The target is a nuclease-related domain-containing protein from Lysinibacillus, and the binder is a 63-residue minibinder.

Target sequence: MFIKPYEEAKMTLGLRALARRLTSKHPLYDQITRELLQAEAGEHGEKFIMKQLEKLSFVRGIHVLHNISLQRPFPMQLDIVVITKYEVIIIESKNIKGEVELKNRPRQMIRTLETGERRVFHHPEVQLEEYMYNLKEFFNQNQIEVPVHGIIVFFFNNARIEYEDSLFPVLMAREVTGYLQQRSLKTKTIDSQSISALLVQHHKPYELFPLCRYYGIEIDAIQTGVICPECQIGQMQWLKMKWICSSCLYSNKKAHKCALQDYGMLINKGITNSQAQHFLRLNNRHTIKRMLMTSCYRKESASKRREYQILL

Starting binder sequence, the first parent: SRYRLINNDLDLEFFEEEGKLYAFVFIDGDTLLVRSYRVSGDLYRAILRYNGEVYILDAERIR

The two are predicted to dock like this:
Amino acid sequence: MFIKPYEEAKMTLGLRALARRLTSKHPLYDQITRELLQAEAGEHGEKFIMKQLEKLSFVRGIHVLHNISLQRPFPMQLDIVVITKYEVIIIESKNIKGEVELKNRPRQMIRTLETGERRVFHHPEVQLEEYMYNLKEFFNQNQIEVPVHGIIVFFFNNARIEYEDSLFPVLMAREVTGYLQQRSLKTKTIDSQSISALLVQHHKPYELFPLCRYYGIEIDAIQTGVICPECQIGQMQWLKMKWICSSCLYSNKKAHKCALQDYGMLINKGITNSQAQHFLRLNNRHTIKRMLMTSCYRKESASKRREYQILL
Amino acid sequence: SRYRLINNDLDLEFFEEEGKLYAFVFIDGDTLLVRSYRVSGDLYRAILRYNGEVYILDAERIR
């Protein structure tokens, strides 16, 4: 059923780490924070749709893939892919509320607030058409002939969506399972398991790591330390073989693993013992060596410096 | 909704997940996800920084 289940995107994890470690006075702080909150909202909508699709768990030959990223023939990022016995369905999800009008000529999505303010967005049909064409070509290049269909899904129940004609069904999230069950396309059956495996095999997660390089943020703008996973703001201290939050007193033996993940996403996948001592605020070479040995890969290198690789 | 915003007129949708209170905030065409925390009793607070402005979003649980 769920061959690739819901998983939070690596980019979202990176943005969260960056937002926690960047001072609010940094010129990019507002942009980073906005991008994070937008990503979290979009991913929650996708998680909800994936949850609705669990109602199809008794249907044989259905496979569901969350967040497929393909590079060929052209880059495409597919929110949700459903593979039935007969076809591949791309679900394009939208996290927008209010009075929404899907216009043709030109294709625009227009939202009207209660204040009367109107805002124009890109029409989801345009991107979905592009993704369908690219995915059909991906299958053709792999000698697979399969029908590809798309649907547009709005997450919020209280959105009012008006449209004239659409190339794709426009659904509310709670309608998706009923739509799929009522779909009467009964053409040549396809090997849904093999097709789903092919997509997973070619999936290359979208990453822009290290984010400091991507955003042009100097490394010294990044707050060091082990940030408490419970309160999300406290600095942790290594005391008596565990991390203890100085603010909320939460304790954890492995909190350095999350901090090392932050380093890898923000600064560099390669880290030395000296760099880890600085970043974890723990001036103990032997303790840091043990943490790196249990959290990272040791890299064989012609480099004069020992380096560990952070697995992201 | 089981929550009522008491100090702002922003468009919000509250939901609970794993014992935590969240809100979707709809502002200037953006949809943002904000986590709240309990301040006292049935009072919850979220802080949103958006385009240089700080919004303090207080909500009261309706019983």
């Amino acid at each position: 059923m769920f061959i690739k289940p819901y998983e939070e995107a690596k980019m979202t994890l990176g943005l969260r780490a960056l937002a926690r470690r960047l001072t609010s006075k940094h010129p990019l702080y507002d942009q980073i924070t906005r991008e994070l909150l937008q990503a979290e909202a979009g991913e929650h909508g996708e998680k909800f749709i994936m949850k609705q699709l669990e109602k199809l768990s008794f249907v044989r030959g259905i496979h569901v893939l969350h967040n497929i990223s393909l590079q060929r023939p052209f880059p495409m990022q597919l929110d949700i892919v459903v593979i039935t016995k007969y076809e591949v369905i791309i679900i394009e999800s939208k996290n927008i509320k209010g009075e929404v009008e899907l216009k043709n000529r030109p294709r625009q999505m227009i939202r009207t607030l209660e204040t009367g303010e109107r805002r124009v967005f890109h029409h989801p049909e345009v991107q979905l058409e592009e993704y369908m064409y690219n995915l059909k070509e991906f299958f053709n290049q792999n000698q697979i002939e399969v029908p590809v269909h798309g649907i547009i899904v709005f997450f919020f129940n209280n959105a009012r969506i008006e449209y004239e004609d659409s190339l794709f069904p426009v659904l509310m999230a709670r309608e998706v399972t009923g739509y799929l069950q009522q779909r009467s396309l009964k053409t040549k059956t396809i090997d849904s398991q093999s097709i789903s495996a092919l997509l997973v095999q070619h999936h290359k997660p979208y990453e822009l790591f290290p984010l400091c390089r991507y955003y042009g943020i100097e490394i010294d703008a990044i707050q060091t330390g082990v940030i408490c996973p419970e309160c999300q703001i406290g600095q942790m201290q290594w005391l008596k073989m565990k991390w203890i939050c100085s603010s909320c007193l939460y304790s954890n033996k492995k909190a350095h693993k999350c901090a090392l993940q932050d380093y890898g996403m923000l600064i560099n996948k390669g880290i030395t013992n000296s760099q880890a001592q600085h970043f974890l605020r723990l001036n103990n070479r032997h303790t840091i060596k043990r943490m790196l040995m249990t959290s990272c890969y040791r890299k064989e290198s012609a480099s004069k410096r020992r380096e560990y690789q952070i697995l992201l | 909704s089981r929550y009522r915003l008491i100090n702002n007129d922003l468009d919000l949708e509250f939901f609970e997940e794993e014992g935590k209170l969240y809100a979707f905030v709809f502002i200037d065409g953006d949809t943002l996800l904000v986590r709240s925390y309990r301040v006292s009793g049935d009072l919850y607070r979220a802080i949103l920084r958006y385009n240089g402005e700080v919004y303090i979003l207080d909500a009261e649980r309706i019983r």

The structures and the binding outcomes described here are all computed by a model; none of them is a laboratory measurement.

What happens when the binder's Tyr55, on strand 7, loses its hydroxyl through Y55F?

By the model, the variant is about as likely to bind as the parent, so the parent stays as it is. Neither the tyrosine nor the phenylalanine has a lasting contact with the target. The replacement keeps the aromatic ring and removes one polar group, and at a position this far from the interface it is unsurprising that little changes.

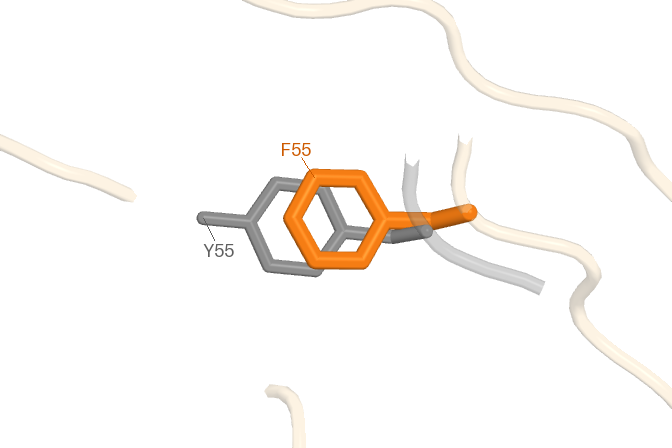
Y55F, with the old side chain in gray and the new one in orange; no target residue (these are blue wherever drawn) is close enough to appear. The close-ups each come from a single predicted structure, whose polar contacts are dashed; the discussion ignores those that don't recur across predictions.

Can a flexible, unbranched side chain stand in for a ring at Phe26, on strand 3? The replacement is F26M.

The variant is predicted to bind more weakly, and the parent is kept. In the parent, Phe26 rests against the target's Lys97 and Phe156. The model can't place Met26 with confidence, so its contacts can't be read. A plausible reason for the drop is the loss of the aromatic ring, which suits a neighbor like Phe156.

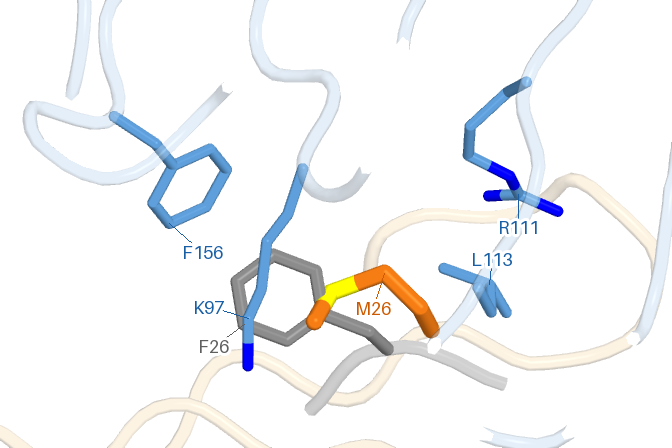
F26M, with the target's Lys97, Arg111, Leu113 and Phe156.

What if two acidic residues in loops are neutralized together, Asp11 by D11A and Asp42 by D42N?

This variant is superior by the score and becomes the new parent, carrying both replacements. Asp11 forms a salt bridge with the target's Lys97, and Ala11 gives that up to sit against Leu113 instead. Phe26 also gains contact with Leu113, while Glu13 loses its hydrogen bond to Asn158 and its packing against Lys97. Position 42 has no lasting target contact before or after. A small nonpolar side chain does suit Leu113, but the two replacements arrive together, so neither can be given the credit.

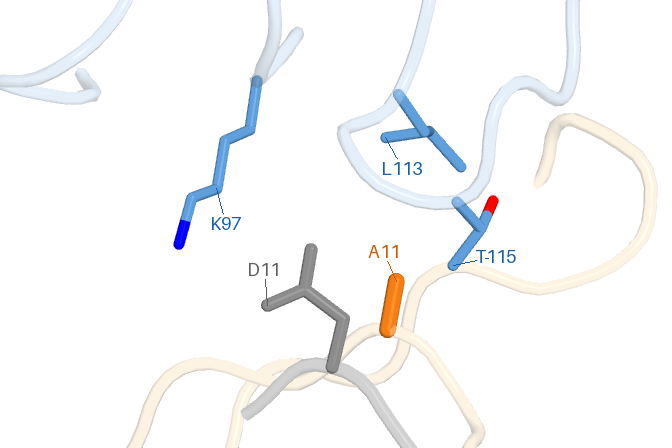
D11A, with the target's Lys97, Leu113 and Thr115.

Glu13, on strand 2, forms a salt bridge with the target's Lys97 and lies against Phe156. What does reversing its charge with E13K do?

Predicted affinity is lower, and the parent remains. Lys13 still lies against Phe156, but the salt bridge is gone. The likely reason is charge: a lysine now faces another lysine, so an attraction is exchanged for a probable repulsion.

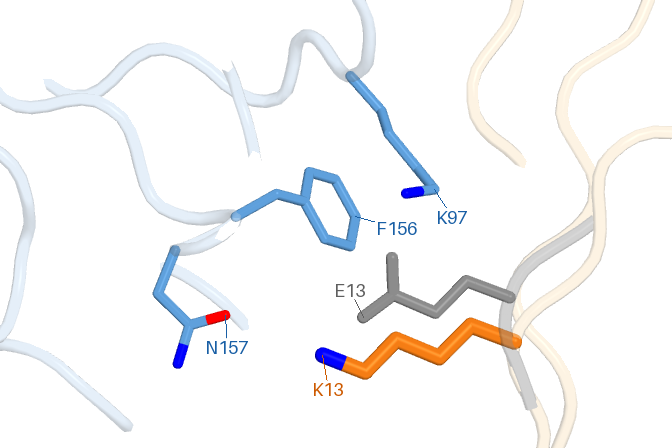
E13K, with the target's Lys97, Phe156 and Asn157.

Does the loop residue Gly52 tolerate a methyl group, as in G52A?

It seems to: the variant scores level with the parent, which is left unchanged. Gly52 uses its backbone to hydrogen-bond the target's Asp30, and Ala52 does the same. Nearby, the binder's Arg49 picks up a hydrogen bond to the backbone of Ser24, though this brings no visible benefit. Since the contact at position 52 comes from the backbone, a small change of side chain can plausibly leave it alone.

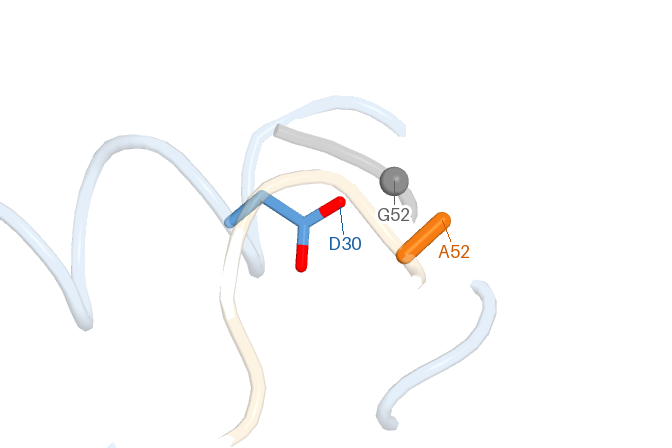
G52A, with the target's Asp30.

What follows from changing two neighbors at the edge of the interface, Phe26 to tyrosine and the loop residue Asp28 to glutamate, as F26Y and D28E?

The variant is predicted to bind far more weakly, and the parent stands. In the parent, Phe26 lies against the target's Lys97, Leu113 and Phe156, while Asp28 forms a salt bridge with Arg119 despite having the like-charged Glu117 close by. Neither new side chain is placed confidently. Tyrosine may bring an unwelcome polar group into a largely nonpolar contact, but this variant can't separate its effect from that of the longer acid.

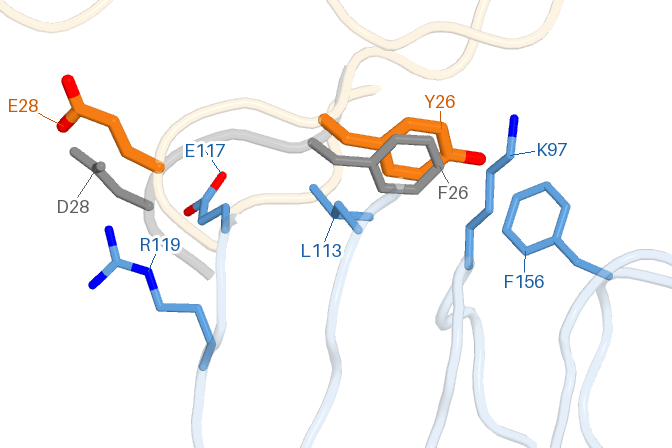
F26Y and D28E, with the target's Lys97, Leu113, Glu117, Arg119 and Phe156.

Gly29 sits in the same loop, making only slight contact with the target's Arg111, Glu117, Arg119 and Phe121. What does a longer, acidic side chain do there, in G29E?

The model expects tighter binding, and G29E joins the parent. Glu29 now rests against Phe121. Its neighbor Asp28 gains backbone hydrogen bonds to Arg111 and Arg119 and packs against Arg119. The extra reach of the side chain probably helps, and a negative charge is a reasonable fit near two arginines, although no salt bridge from Glu29 itself is seen.

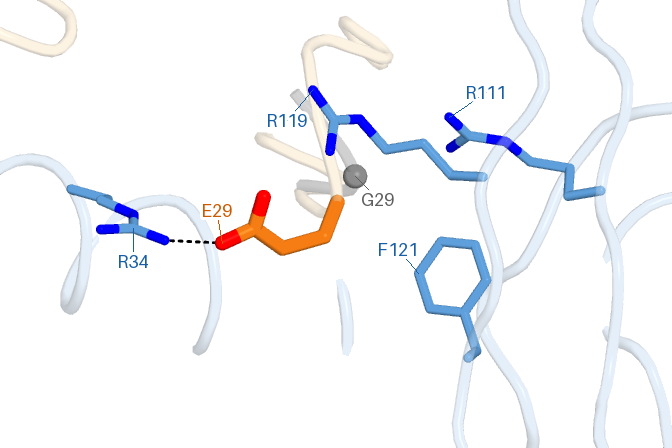
G29E, with the target's Arg34, Arg111, Arg119 and Phe121.

What if Glu18, a loop residue with no lasting target contact, turns greasy through E18L while G52A is made alongside it?

The pair is inferior by the score, so neither replacement is kept. Position 18 remains out of contact, and the backbone hydrogen bond from residue 52 to the target's Asp30 survives. Glu13 gains packing against Lys97, and Arg49 again reaches the backbone of Ser24. None of this explains a loss. Because G52A alone is neutral in an earlier parent, suspicion falls on E18L, but that is an inference across two backgrounds.

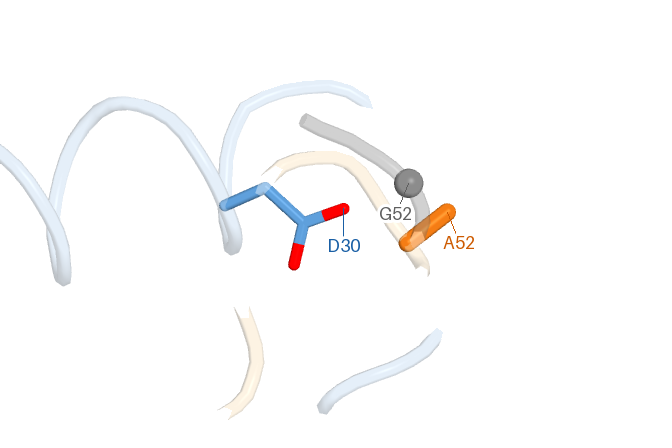
G52A from this pair, with the target's Asp30.

Thr31, on strand 4, hydrogen-bonds through its side chain to the backbone of the target's Asn95, and also touches Asn95 and Phe156. Can isoleucine, similar in shape but fully nonpolar, replace it in T31I?

The variant is less likely to bind, by the model, and the parent is retained. Ile31 still packs against Asn95 but loses both the hydrogen bond and the contact with Phe156. Isoleucine has no polar group with which to restore that bond, which probably accounts for much of the drop.

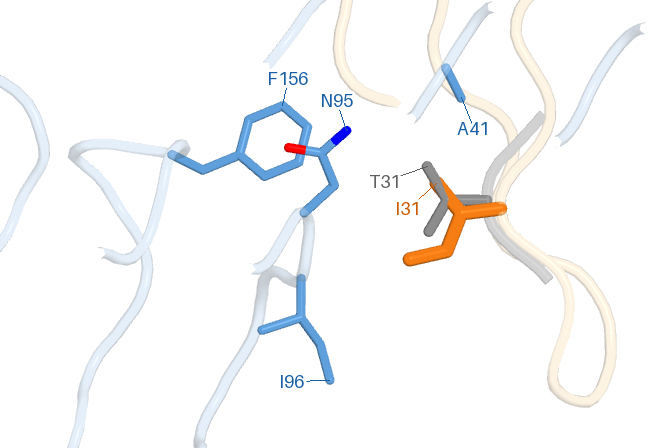
T31I, with the target's Ala41, Asn95, Ile96 and Phe156.

Does the charge on Arg2, in a loop near the start of the chain, matter when R2E reverses it?

Hardly, it appears: predicted affinity is essentially unchanged, and the parent is too. Neither Arg2 nor Glu2 has a lasting contact with the target. Even a full charge reversal probably counts for little when no target residue is close.

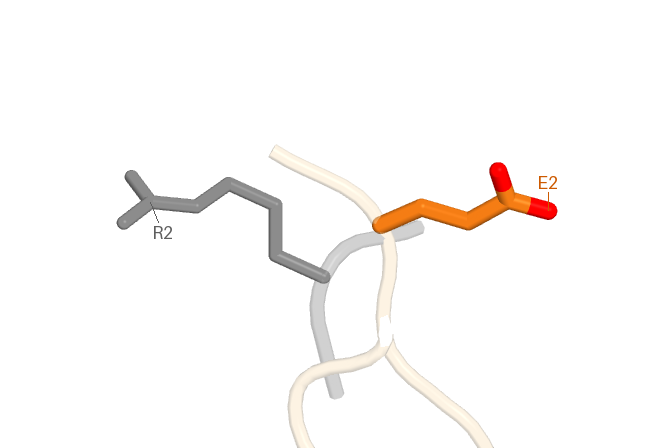
R2E, with no target residue close enough to be drawn.

Phe24, on strand 3, lies among the target's Ala41, His44, Phe155 and Phe156. Is a smaller nonpolar side chain enough there, as in F24L?

This replacement is predicted to weaken binding, and it is not carried forward. Leu24 keeps Ala41 and Phe156 but loses His44 and Phe155. Elsewhere, Glu13 gains contact with Lys97 and Phe26 with Ile96, while Asp28 no longer packs against Arg119. Leucine is nonpolar too, so the shortfall more likely lies in its smaller size and missing ring.

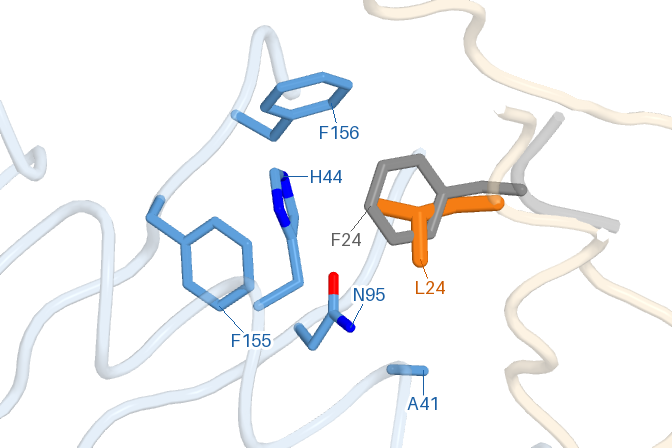
F24L, with the target's Ala41, His44, Asn95, Phe155 and Phe156.

Would one extra methylene group at Val39, on strand 5, make a difference, as in V39I?

The model sees no real difference, and the parent carries on without it. Position 39 has no lasting contact with the target in either form. Glu13 does gain packing against Lys97, but that isn't accompanied by a better score. Valine and isoleucine are so alike that a neutral result away from the interface is easy to accept.

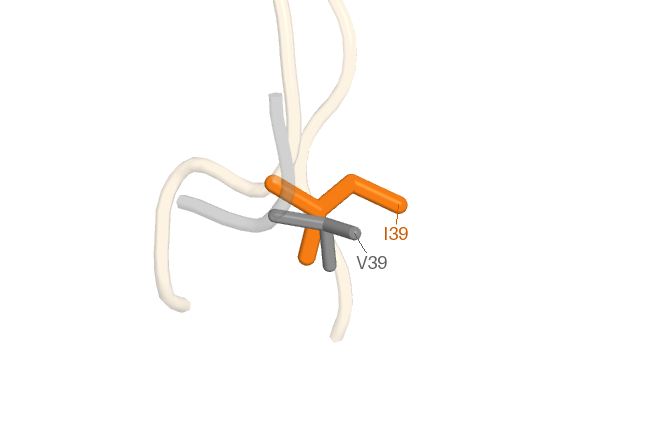
V39I, with no target residue close enough to be drawn.

Glu17, on strand 2, forms a salt bridge with the target's Lys47. What if a large aromatic takes its place, in E17W?

Binding is predicted to be much weaker, and the parent is kept. The model finds no confident placement for Trp17, so its new contacts can't be judged. What is certain is that tryptophan carries no negative charge to pair with Lys47, and its bulk may also be hard to fit.

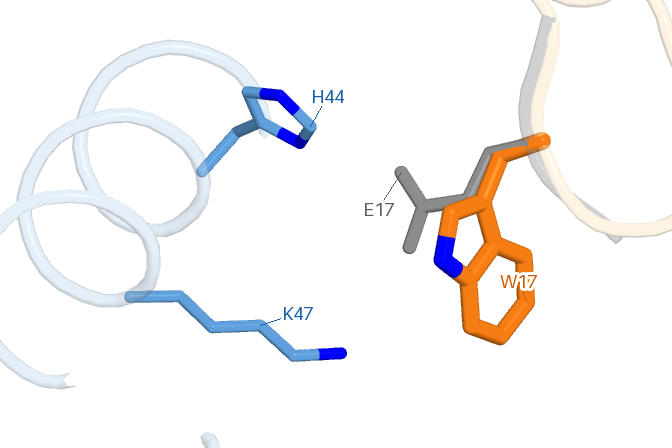
E17W, laid onto the earlier design's pose, with the target's His44 and Lys47.

Leu12, on strand 2, has no lasting contact with the target. What does trimming it to alanine, L12A, do?

The variant is predicted to bind more tightly and becomes the parent. Ala12 doesn't touch the target either, so the gain must be indirect. Other binder residues pick up contacts: Leu33 with His44, Val34 with Leu37, and Arg49 with the backbone of Ser24. A smaller side chain may let the binder settle slightly differently, but the contacts don't show how.

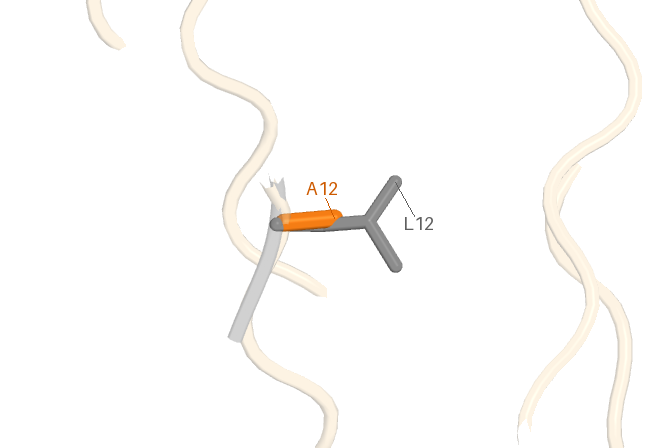
L12A, with no target residue close enough to be drawn.

Asp28 now has backbone hydrogen bonds to the target's Arg111 and Arg119 and a salt bridge with Arg119, yet it still sits near Glu117. What does D28Y change?

Very little overall: the variant is rated on a par with the parent, which stays. Tyr28 keeps the backbone hydrogen bond to Arg111 and the packing against Arg119, but loses the salt bridge and the other backbone bond. Removing a negative charge near Glu117 may offset those losses.

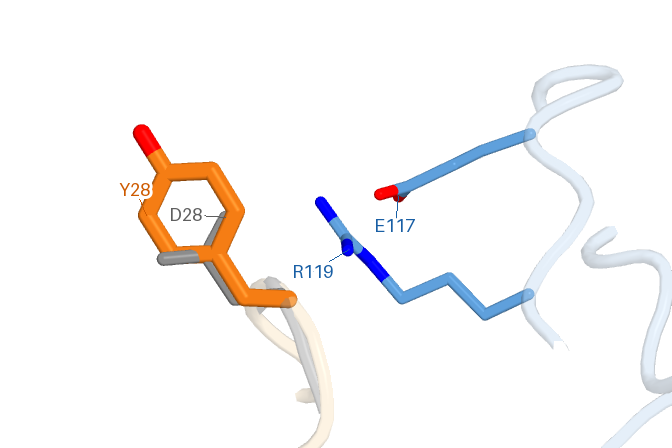
D28Y, with the target's Glu117 and Arg119.

Leu33, on strand 4, pairs backbone to backbone with the target's Leu37 and covers Glu40, Ala41 and His44. Can histidine do the same job, in L33H?

Not as well: the variant is inferior by the score, and the parent stands. His33 keeps every one of those contacts, and Glu18 even gains a salt bridge with Lys47, though Val34 loses Leu37. The contact list explains little here. One possibility is that a more polar side chain is a poorer match for this partly nonpolar patch.

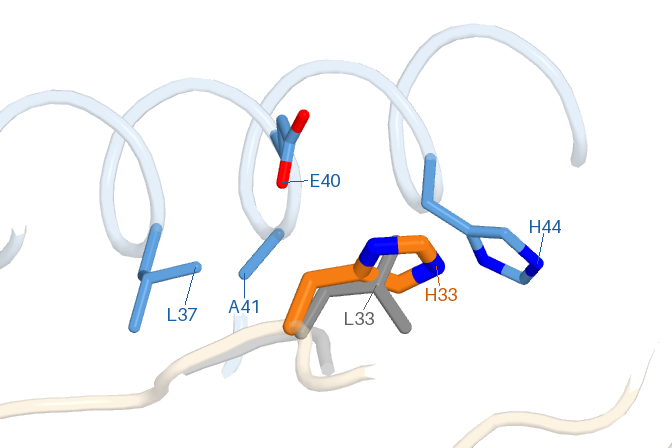
L33H, with the target's Leu37, Glu40, Ala41 and His44.

Which design is best overall, then? It is the parent carrying D11A, D42N, G29E and L12A, and it is predicted to bind far better than the starting design, with a confidently modeled interface.

Final binder sequence: SRYRLINNDLAAEFFEEEGKLYAFVFIDEDTLLVRSYRVSGNLYRAILRYNGEVYILDAERIR

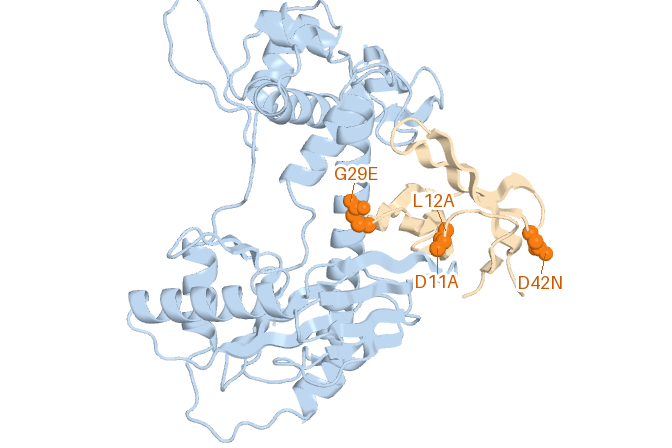
The whole final complex, with the target in pale blue, the binder in pale orange and the side chains that differ from the start as orange spheres.

What does this target want from a binder, as far as these predictions go?

They favor aromatic side chains at positions 24 and 26, facing the target's Phe156 and its neighbors. Leucine at 24 and methionine at 26 both score lower, and tyrosine at 26 fares badly, though only in company with D28E. Position 33 favors leucine over histidine, and position 31 favors threonine, which can both touch Asn95 and hydrogen-bond to its backbone.

Charge matters where the target offers lysines. An acid at 13 suits Lys97 and an acid at 17 suits Lys47; avoid a lysine at the first and a tryptophan at the second. Not every acid near Lys97 is needed, since alanine at 11 appears in a better design, although D42N came with it. Near Arg111 and Arg119, glutamate at 29 is favored over glycine, while position 28 accepts aspartate or tyrosine about equally.

Backbone contacts matter too: residue 52 holds Asp30 this way, and alanine there is neutral when tested alone. Away from the interface, changes at 2, 39 and 55 make little difference. Yet distance is no guarantee of neutrality, as L12A improves the prediction without touching the target, and E18L is best treated with caution because it was only tried beside G52A.